User: How does this 63-residue minibinder sit on its target, a bacterial glycoside hydrolase family 19 catalytic domain-containing protein?

Starting design: MSEVEKNPLFQALRKAVKEKFGFEPSPSAFDLTDPEMLARTFRWADENGFDLSPFPERREALK

Target: MSEDALIAIMAKGDSSTIKIYLALLKTALTKYQISTPLRVAHFLAQVGHESLSFRYTRELASGAAYEGRKDLGNTQKGDGIRFKGRGLIQITGRDNYAKYGTYAKLDLLKKGNEELIANTSKYALDVALWFWDSRKLNSHADADDLRAITRRVNGGYNGLDDRKDYLDRAKFFLLS

A model of the two together, with the target as the first chain:
């Protein structure tokens, strides 16, 4: 994947930030078996939409709306705000932070450490790849099933047209 | 049909992409008024053997 290709795919992004993630992607994609152009195209479509072309690694809202959500594990006071969406794919909730933290050997439940997956580009990308892998999205990418992937990333179909635009650009520049 | 869909350059691009890759890009995916996107699109076309040289936009985009 060339720099020009990734900059074109991430059409709303900043070129210096895109270069940082390109360097990280060159070593990380094979670790998670995102090794075919179609798998890469689908991965980039989801993170491109979720992060606005790598510009955002944390949700703009406070996270208060996630307070008390048992399906997120947000059962302690303040958990909604603490464990709001972070990383390139906006992982949300105490349970996801704990699971990724165990995997990555980071104590993300320690107060203040929740920011590591937002303020460190390596972790902002790695948590997205971990989420992708843990949800087994490679098989849906092989089937070219944007709707199935979107439902598993978003819980619905929010922004499906924008994800399709990212996917079409990624297919154009990566399928050869 | 949108204004982008009527654009002869977009129509040529869509045909080329469908022939090579089997998908039809949406009109909103490519901002063909953006000089950087246009230049990247023409470089890709040249690299993949698609003849878009009849389009005058190519000369300006590849300066």
């Amino acid at each position: 994947m060339s720099e020009d290709a990734l900059i074109a795919i991430m059409a709303k992004g900043d070129s210096s930030t895109i270069k940082i993630y390109l360097a990280l992607l060159k070593t990380a994609l094979t670790k998670y078996q995102i090794s075919t152009p179609l798998r890469v195209a689908h991965f980039l479509a989801q993170v491109g939409h979720e992060s606005l072309s790598f510009r955002y690694t944390r949700e703009l809202a406070s996270g208060a709306a996630y307070e008390g959500r048992k399906d997120l594990g947000n059962t302690q006071k303040g958990d909604g705000i603490r464990f709001k969406g972070r990383g390139l794919i906006q992982i949300t909730g105490r349970d996801n932070y704990a699971k990724y933290g165990t995997y990555a050997k980071l104590d993300l439940l320690k107060k203040g450490n929740e920011e590591l997956i937002a303020n460190t580009s390596k972790y902002a990308l790695d948590v997205a790849l971990w989420f992708w892998d843990s949800r087994k999205l490679n098989s849906h990418a092989d089937a070219d099933d944007l709707r199935a992937i979107t439902r598993r990333v978003n819980g619905g179909y929010n922004g499906l047209d924008d994800r399709k635009d990212y996917l079409d650009r990624a297919k154009f520049f990566l399928l050869s | 049909m949108s204004e982008v869909e009527k654009n002869p350059l977009f129509q040529a691009l869509r045909k080329a992409v469908k022939e090579k890759f089997g998908f039809e890009p949406s009109p909103s995916a490519f901002d063909l008024t953006d000089p950087e996107m246009l230049a990247r699109t023409f470089r890709w076309a040249d690299e993949n053997g698609f003849d878009l040289s009849p389009f005058p936009e190519r000369r300006e985009a590849l300066k």

Model: Two helices and the loop between them cover a mostly helical patch. Binder residues Leu13, Val17, Phe30, Thr41 and Trp44 gather around target Phe172, while the loop hydrogen-bonds to target Asp165, Asp168 and Arg169. All structures and outcomes here are computed predictions, not experimental measurements.

User: What does V17A+F30Y do as a first step?

Model: It ranks far worse, so the starting design remains the incumbent, the best so far. Both original side chains lie against target Phe172, and the variant cannot be placed reliably. Shrinking one and adding a hydroxyl to the other may spoil that nonpolar cluster.

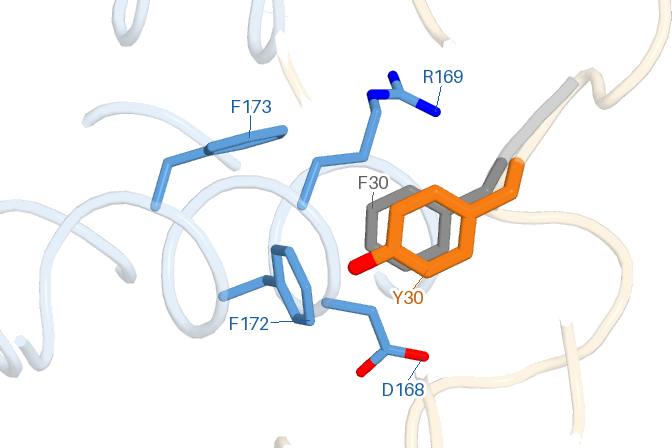
F30Y, old side chain gray and new orange, with target Asp168, Arg169, Phe172 and Phe173 in blue. Here and below, any dashes link polar atoms that lie close in one sampled model; the text follows the consensus of the predictions, so the two can differ.

User: And A29G, in the loop?

Model: It is predicted to bind far worse. Binder Ala29 rests on target Asp165 and hydrogen-bonds through its backbone to Arg169. With glycine no dependable arrangement emerges, perhaps because the loop loses a snug methyl group.

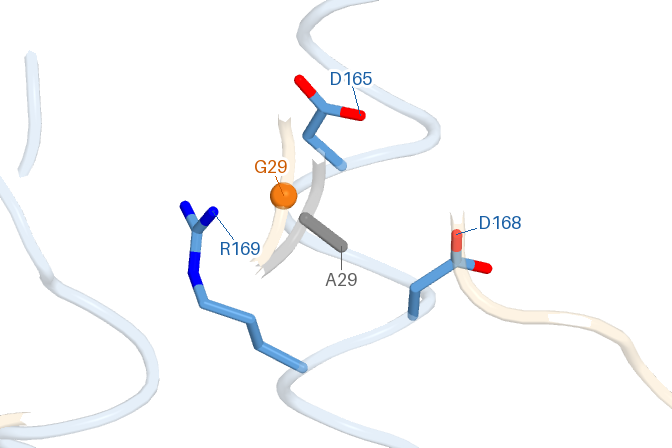
A29G with target Asp165, Asp168 and Arg169.

User: What about F23E?

Model: This swap ranks worse. The binder's loop phenylalanine lies against target Asp168 and Lys171. Glutamate gains a salt bridge to target Lys164 but sits near Asp144 and Asp168, where repulsion probably outweighs the gain.

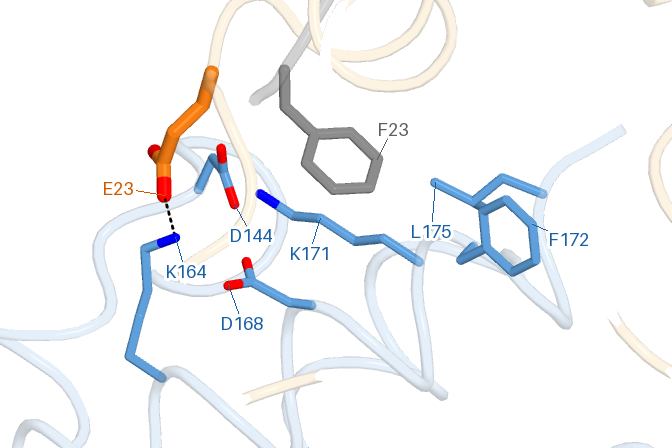
F23E with target Asp144, Lys164, Asp168 and Lys171.

User: How does F21A+M37G fare?

Model: It is a far poorer predicted binder, with no clear docking. In the incumbent, Phe21 on the first helix covers target Leu175 and Ser176, and Met37 on the second covers target Ala8 and Phe173. Losing either side chain could be responsible.

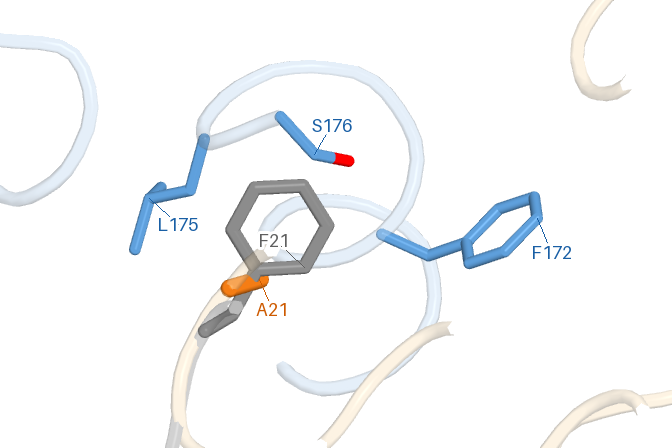
F21A with target Phe172, Leu175 and Ser176.

User: And A29H?

Model: Histidine is predicted to be very harmful, and the binder's position becomes uncertain. The ring may not fit where alanine tucks against target Asp165 and Arg169.

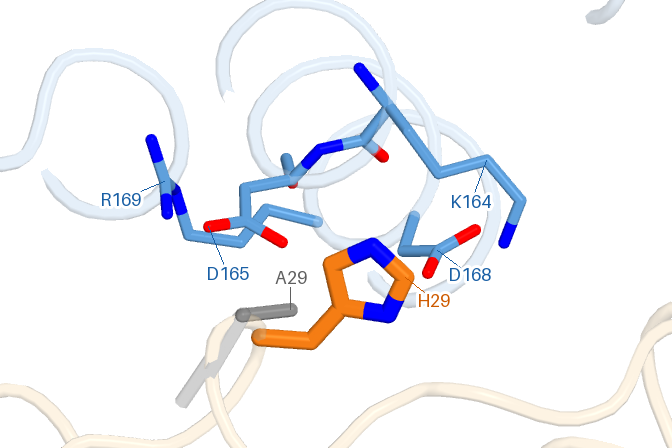
A29H laid onto the earlier design's pose, with target Asp165, Asp168 and Arg169.

User: What does P25N do?

Model: It ranks worse and lacks a reliable placement. Binder Pro25 only grazes target Asp168, so contacts explain little; proline's rigidity may help shape the loop.

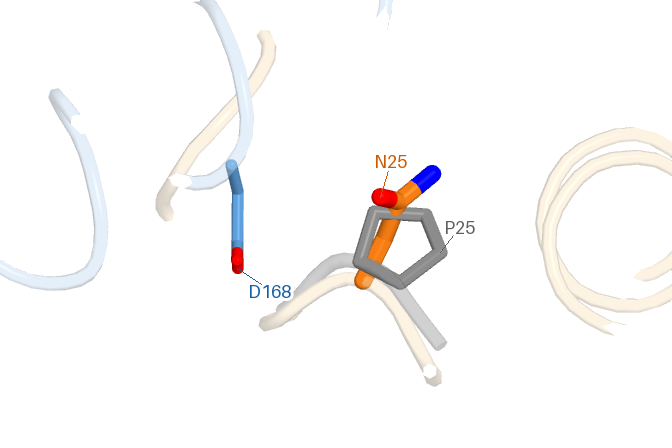
P25N with target Asp168.

User: What about F23Y?

Model: On this incumbent, it is predicted to bind far worse. Tyrosine adds only a hydroxyl to the ring lying on target Asp168 and Lys171, and there is no trustworthy complex to show why that matters.

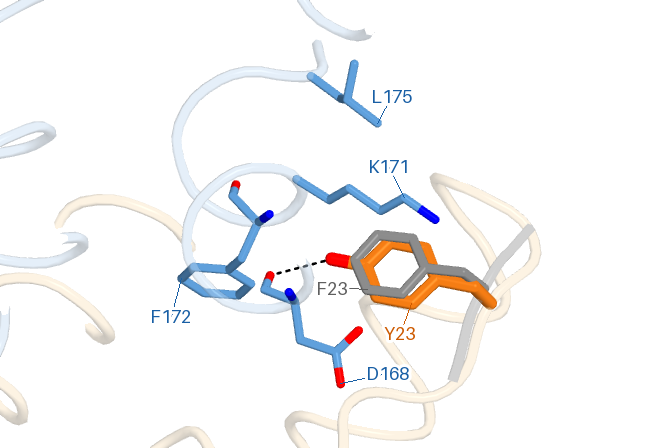
F23Y with target Asp168, Lys171, Phe172 and Leu175.

User: And P25R?

Model: That ranks far worse, with the docking unresolved. A positive charge might seem suited to nearby target Asp168, but as with asparagine, the loop may miss proline's constraint.

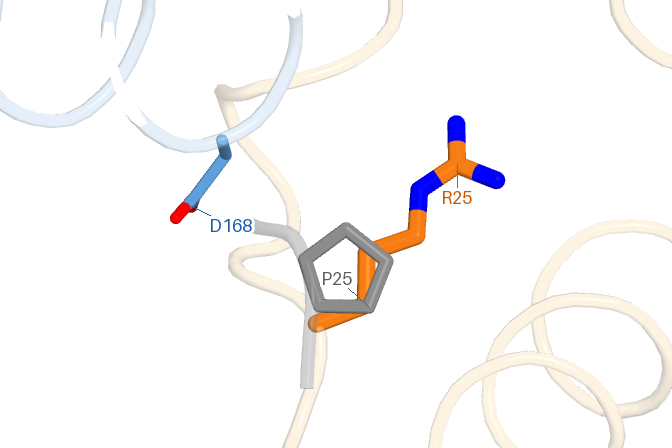
P25R with target Asp168.

User: How about A29N+F30Y?

Model: The pair is predicted to be very harmful. Both original loop residues engage target Arg169, Ala29 by its backbone and Phe30 by packing. The variant finds no convincing fit, and either swap could be the cause.

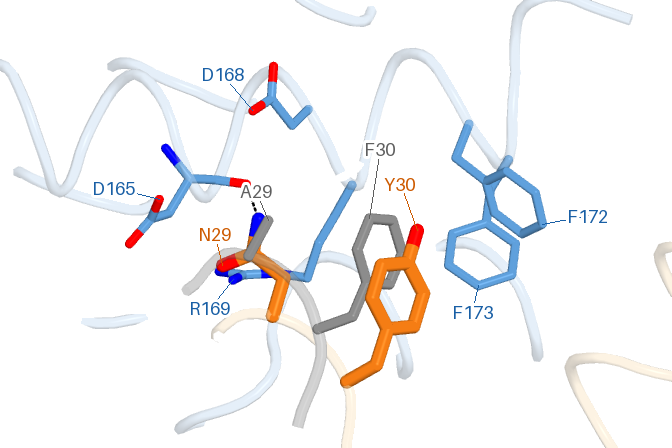
A29N+F30Y with target Asp165, Arg169 and Phe172.

User: What happens with F21K?

Model: It is predicted to be harmless, ranking about the same, and the incumbent stays. Phenylalanine touches target Leu175 and Ser176, whereas lysine lies along Phe172 and Leu175 and hydrogen-bonds to their backbones. Contacts lost by binder Met37 and Arg40 may offset this.

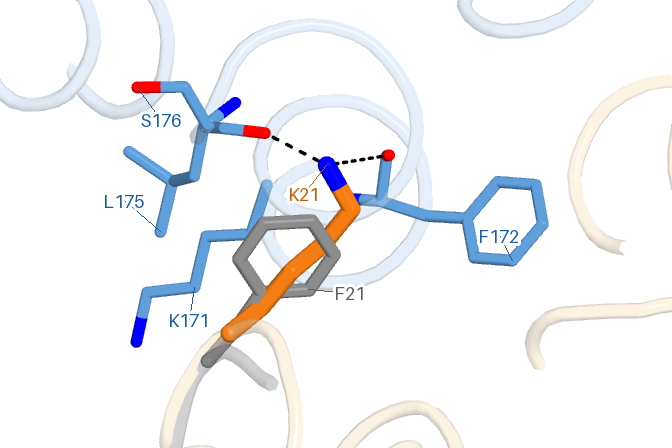
F21K with target Phe172, Leu175 and Ser176.

User: And S28V+F30Y?

Model: It is a much poorer predicted binder, with no settled position. Valine cannot keep the serine's side-chain hydrogen bond to target Asp165, and tyrosine alters the ring against Arg169 and Phe172. Neither swap is isolated.

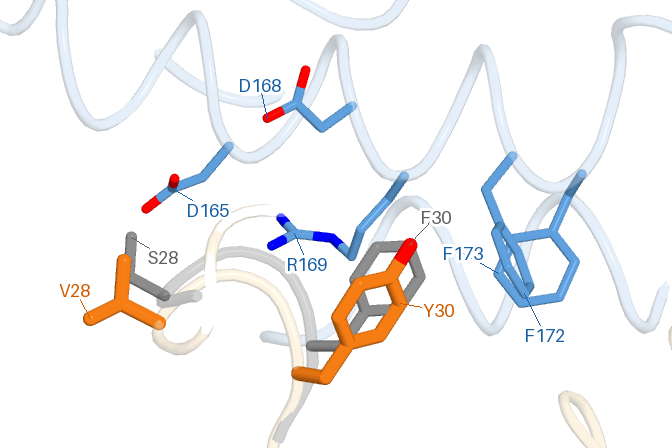
S28V+F30Y with target Asp165, Arg169 and Phe172.

User: What about F21L?

Model: It ranks better and becomes the incumbent. Leucine keeps the contact with target Leu175 and trades Ser176 for Phe172, which binder Phe23 now reaches too. A compact nonpolar side chain may fit this corner more comfortably than a ring or a lysine.

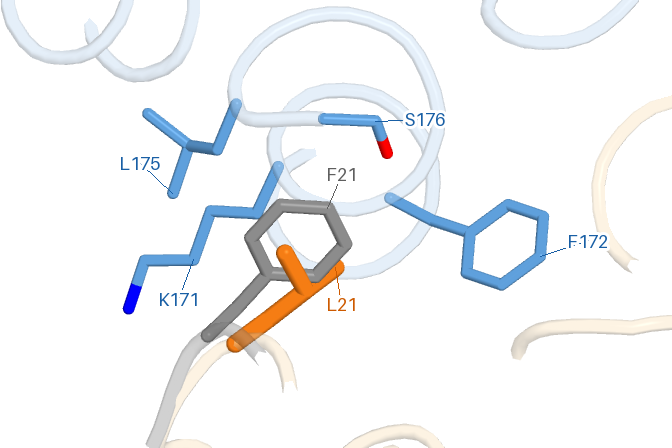
F21L with target Phe172, Leu175 and Ser176.

User: How does L21D+E24A do?

Model: It is predicted to bind far worse, and its placement is unclear. Binder Glu24 only brushes target Lys164 and Asp168, while Leu21 sits on target Phe172 and Leu175. A carboxylate on that greasy surface is the likelier problem, though the swaps are not separated.

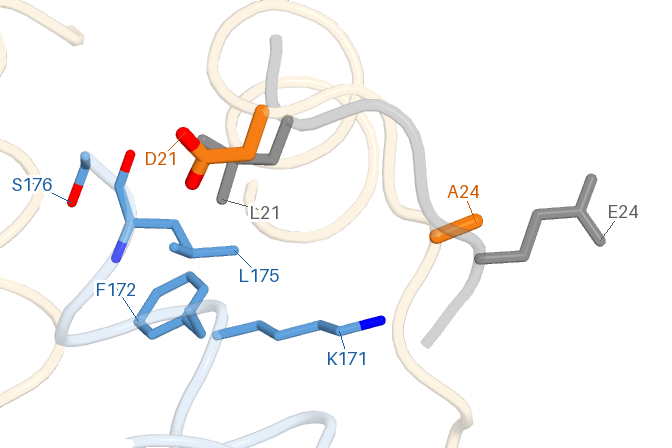
L21D+E24A with target Lys171, Phe172 and Leu175.

User: And A29W+R40V?

Model: This step ranks far worse and yields no credible complex. Tryptophan may crowd the loop against target Asp165 and Arg169. Valine lacks the reach of binder Arg40, which hydrogen-bonds to the target's Asp4 backbone and lies across Ala8 and Phe173. Either could matter.

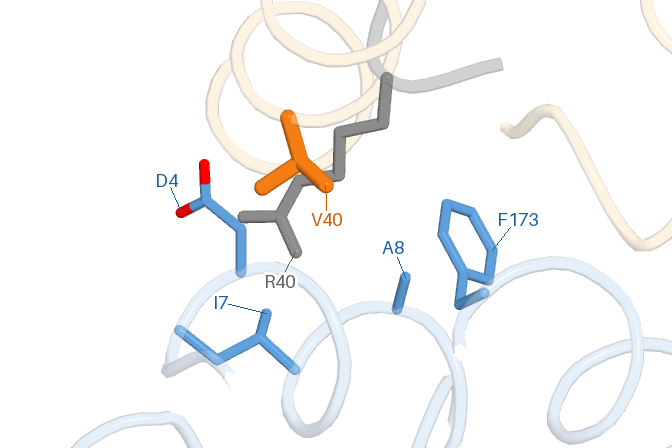
R40V with target Asp4, Ile7, Ala8 and Phe173.

User: What does F23Y+T41V do?

Model: It is a far better predicted binder, and both swaps join Leu21 in the incumbent. Tyrosine keeps the packing on target Asp168 and Lys171 and adds hydrogen bonds to the backbones of Asp168 and Phe172. On the binder's second helix, valine only skims target Phe172, as threonine does. Since F23Y alone ranks far worse on the starting design, tyrosine's fit seems to depend on Leu21, Val41 or both; the contacts do not show how.

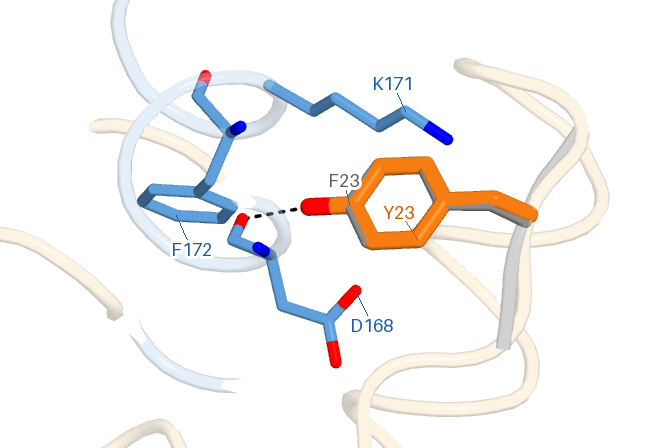
F23Y with target Asp168, Lys171 and Phe172.

User: How about L13S+S26R?

Model: Together they are predicted to be harmful. Arginine forms salt bridges with target Asp161 and Asp165 but gives up binder Ser26's hydrogen bonds to target Asp165 and Asp168. Binder position 13 also loses its faint touch on target Phe172. The losses may outweigh the new charge pairs, but neither swap can be singled out.

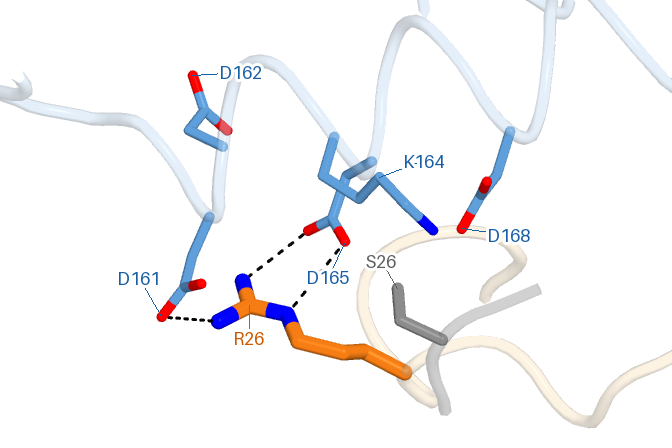
S26R with target Asp161, Asp165 and Asp168.

User: And E24R?

Model: It ranks about the same, leaving the incumbent in place. Binder Glu24 hydrogen-bonds to target Lys164 through its backbone, while arginine hardly reaches Lys164 or Asp168. This loop side chain probably contributes little.

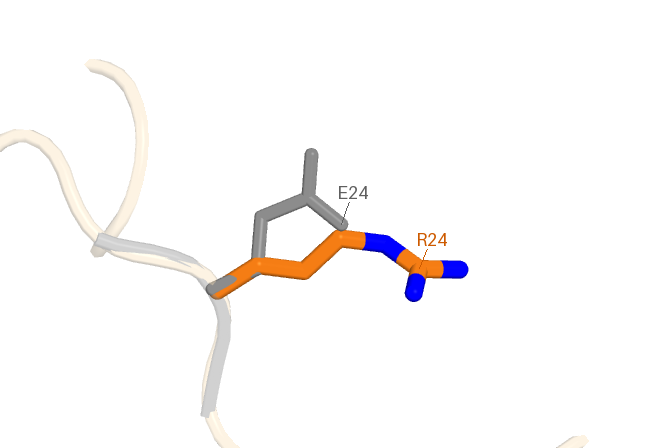
E24R, with no target residue close enough to be drawn.

User: What about W44R?

Model: It is predicted to bind better and is carried forward. Tryptophan, on the second helix, lies on target Phe172 and hydrogen-bonds to Ser176. Arginine packs against target Phe172 and Phe173 and hydrogen-bonds to their backbones and that of Leu175. Its donor-rich tip plausibly suits the carbonyls exposed where the target helix ends.

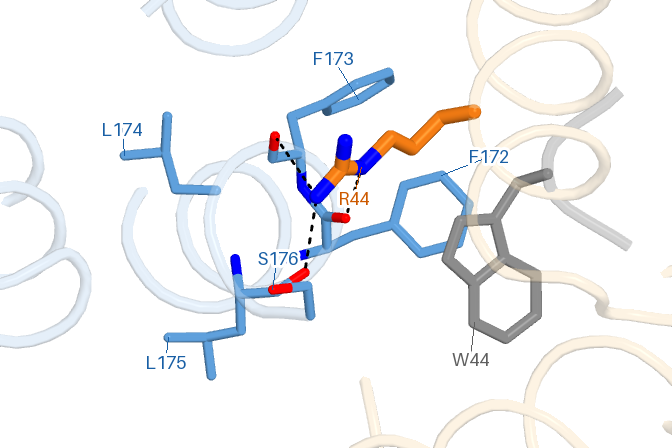
W44R with target Phe172, Phe173, Leu175 and Ser176.

User: And S26M+A29R?

Model: The pair ranks far worse, with no well-defined docking. Binder Ser26 hydrogen-bonds to target Asp165 and Asp168, and binder Ala29 to target Arg169. Longer side chains may disrupt this close approach, though their shares are unknown.

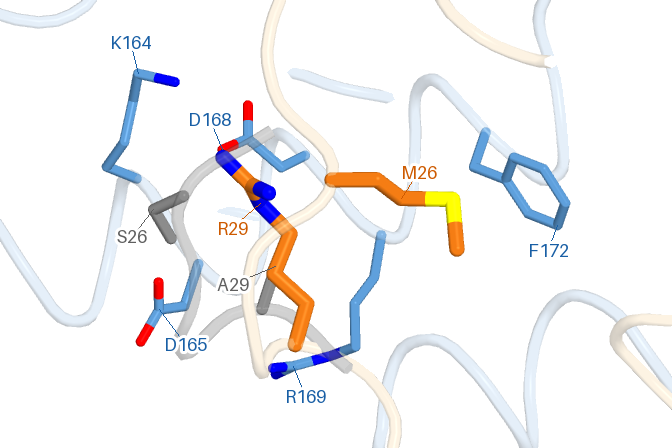
S26M+A29R with target Asp165, Asp168 and Arg169.

User: Which design is best overall?

Model: The one carrying F21L+F23Y+T41V+W44R, which ranks far better than the start and has a confidently predicted interface.

Final design: MSEVEKNPLFQALRKAVKEKLGYEPSPSAFDLTDPEMLARVFRRADENGFDLSPFPERREALK

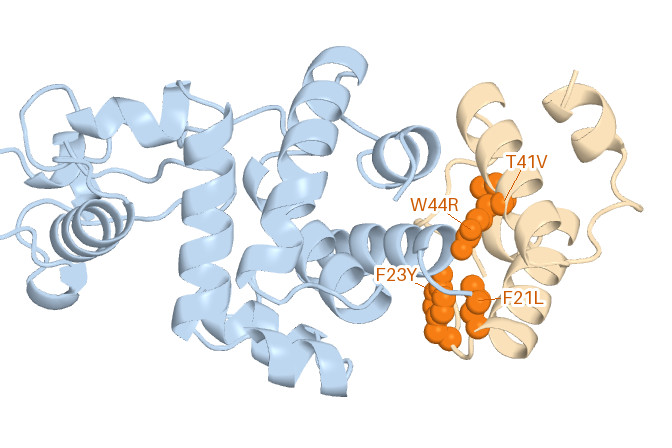
The final complex, target pale blue and binder pale orange, with side chains that differ from the start as orange spheres.

User: What does this target want from a binder?

Model: The predictions favor a nonpolar cradle for target Phe172, built from binder Leu13, Val17, Phe30, Val41 and Phe50. Beside it, binder Leu21 covers target Leu175, and binder Met37 and Arg40 cover target Ala8 and Phe173. They also favor hydrogen-bond donors aimed at the target backbone near the helix end: arginine at binder position 44, and tyrosine at 23 when Leu21 and Val41 accompany it. Binder Arg40 and Arg43 pair with target Asp4.

In the binder's loop, the predictions favor proline at 25, serines at 26 and 28 facing target Asp165, and alanine at 29. They disfavor glycine or bulk at 29 and glutamate at 23. Tyrosine at 30 and alanine or aspartate at 21 also look worth avoiding, though that evidence comes only from paired swaps.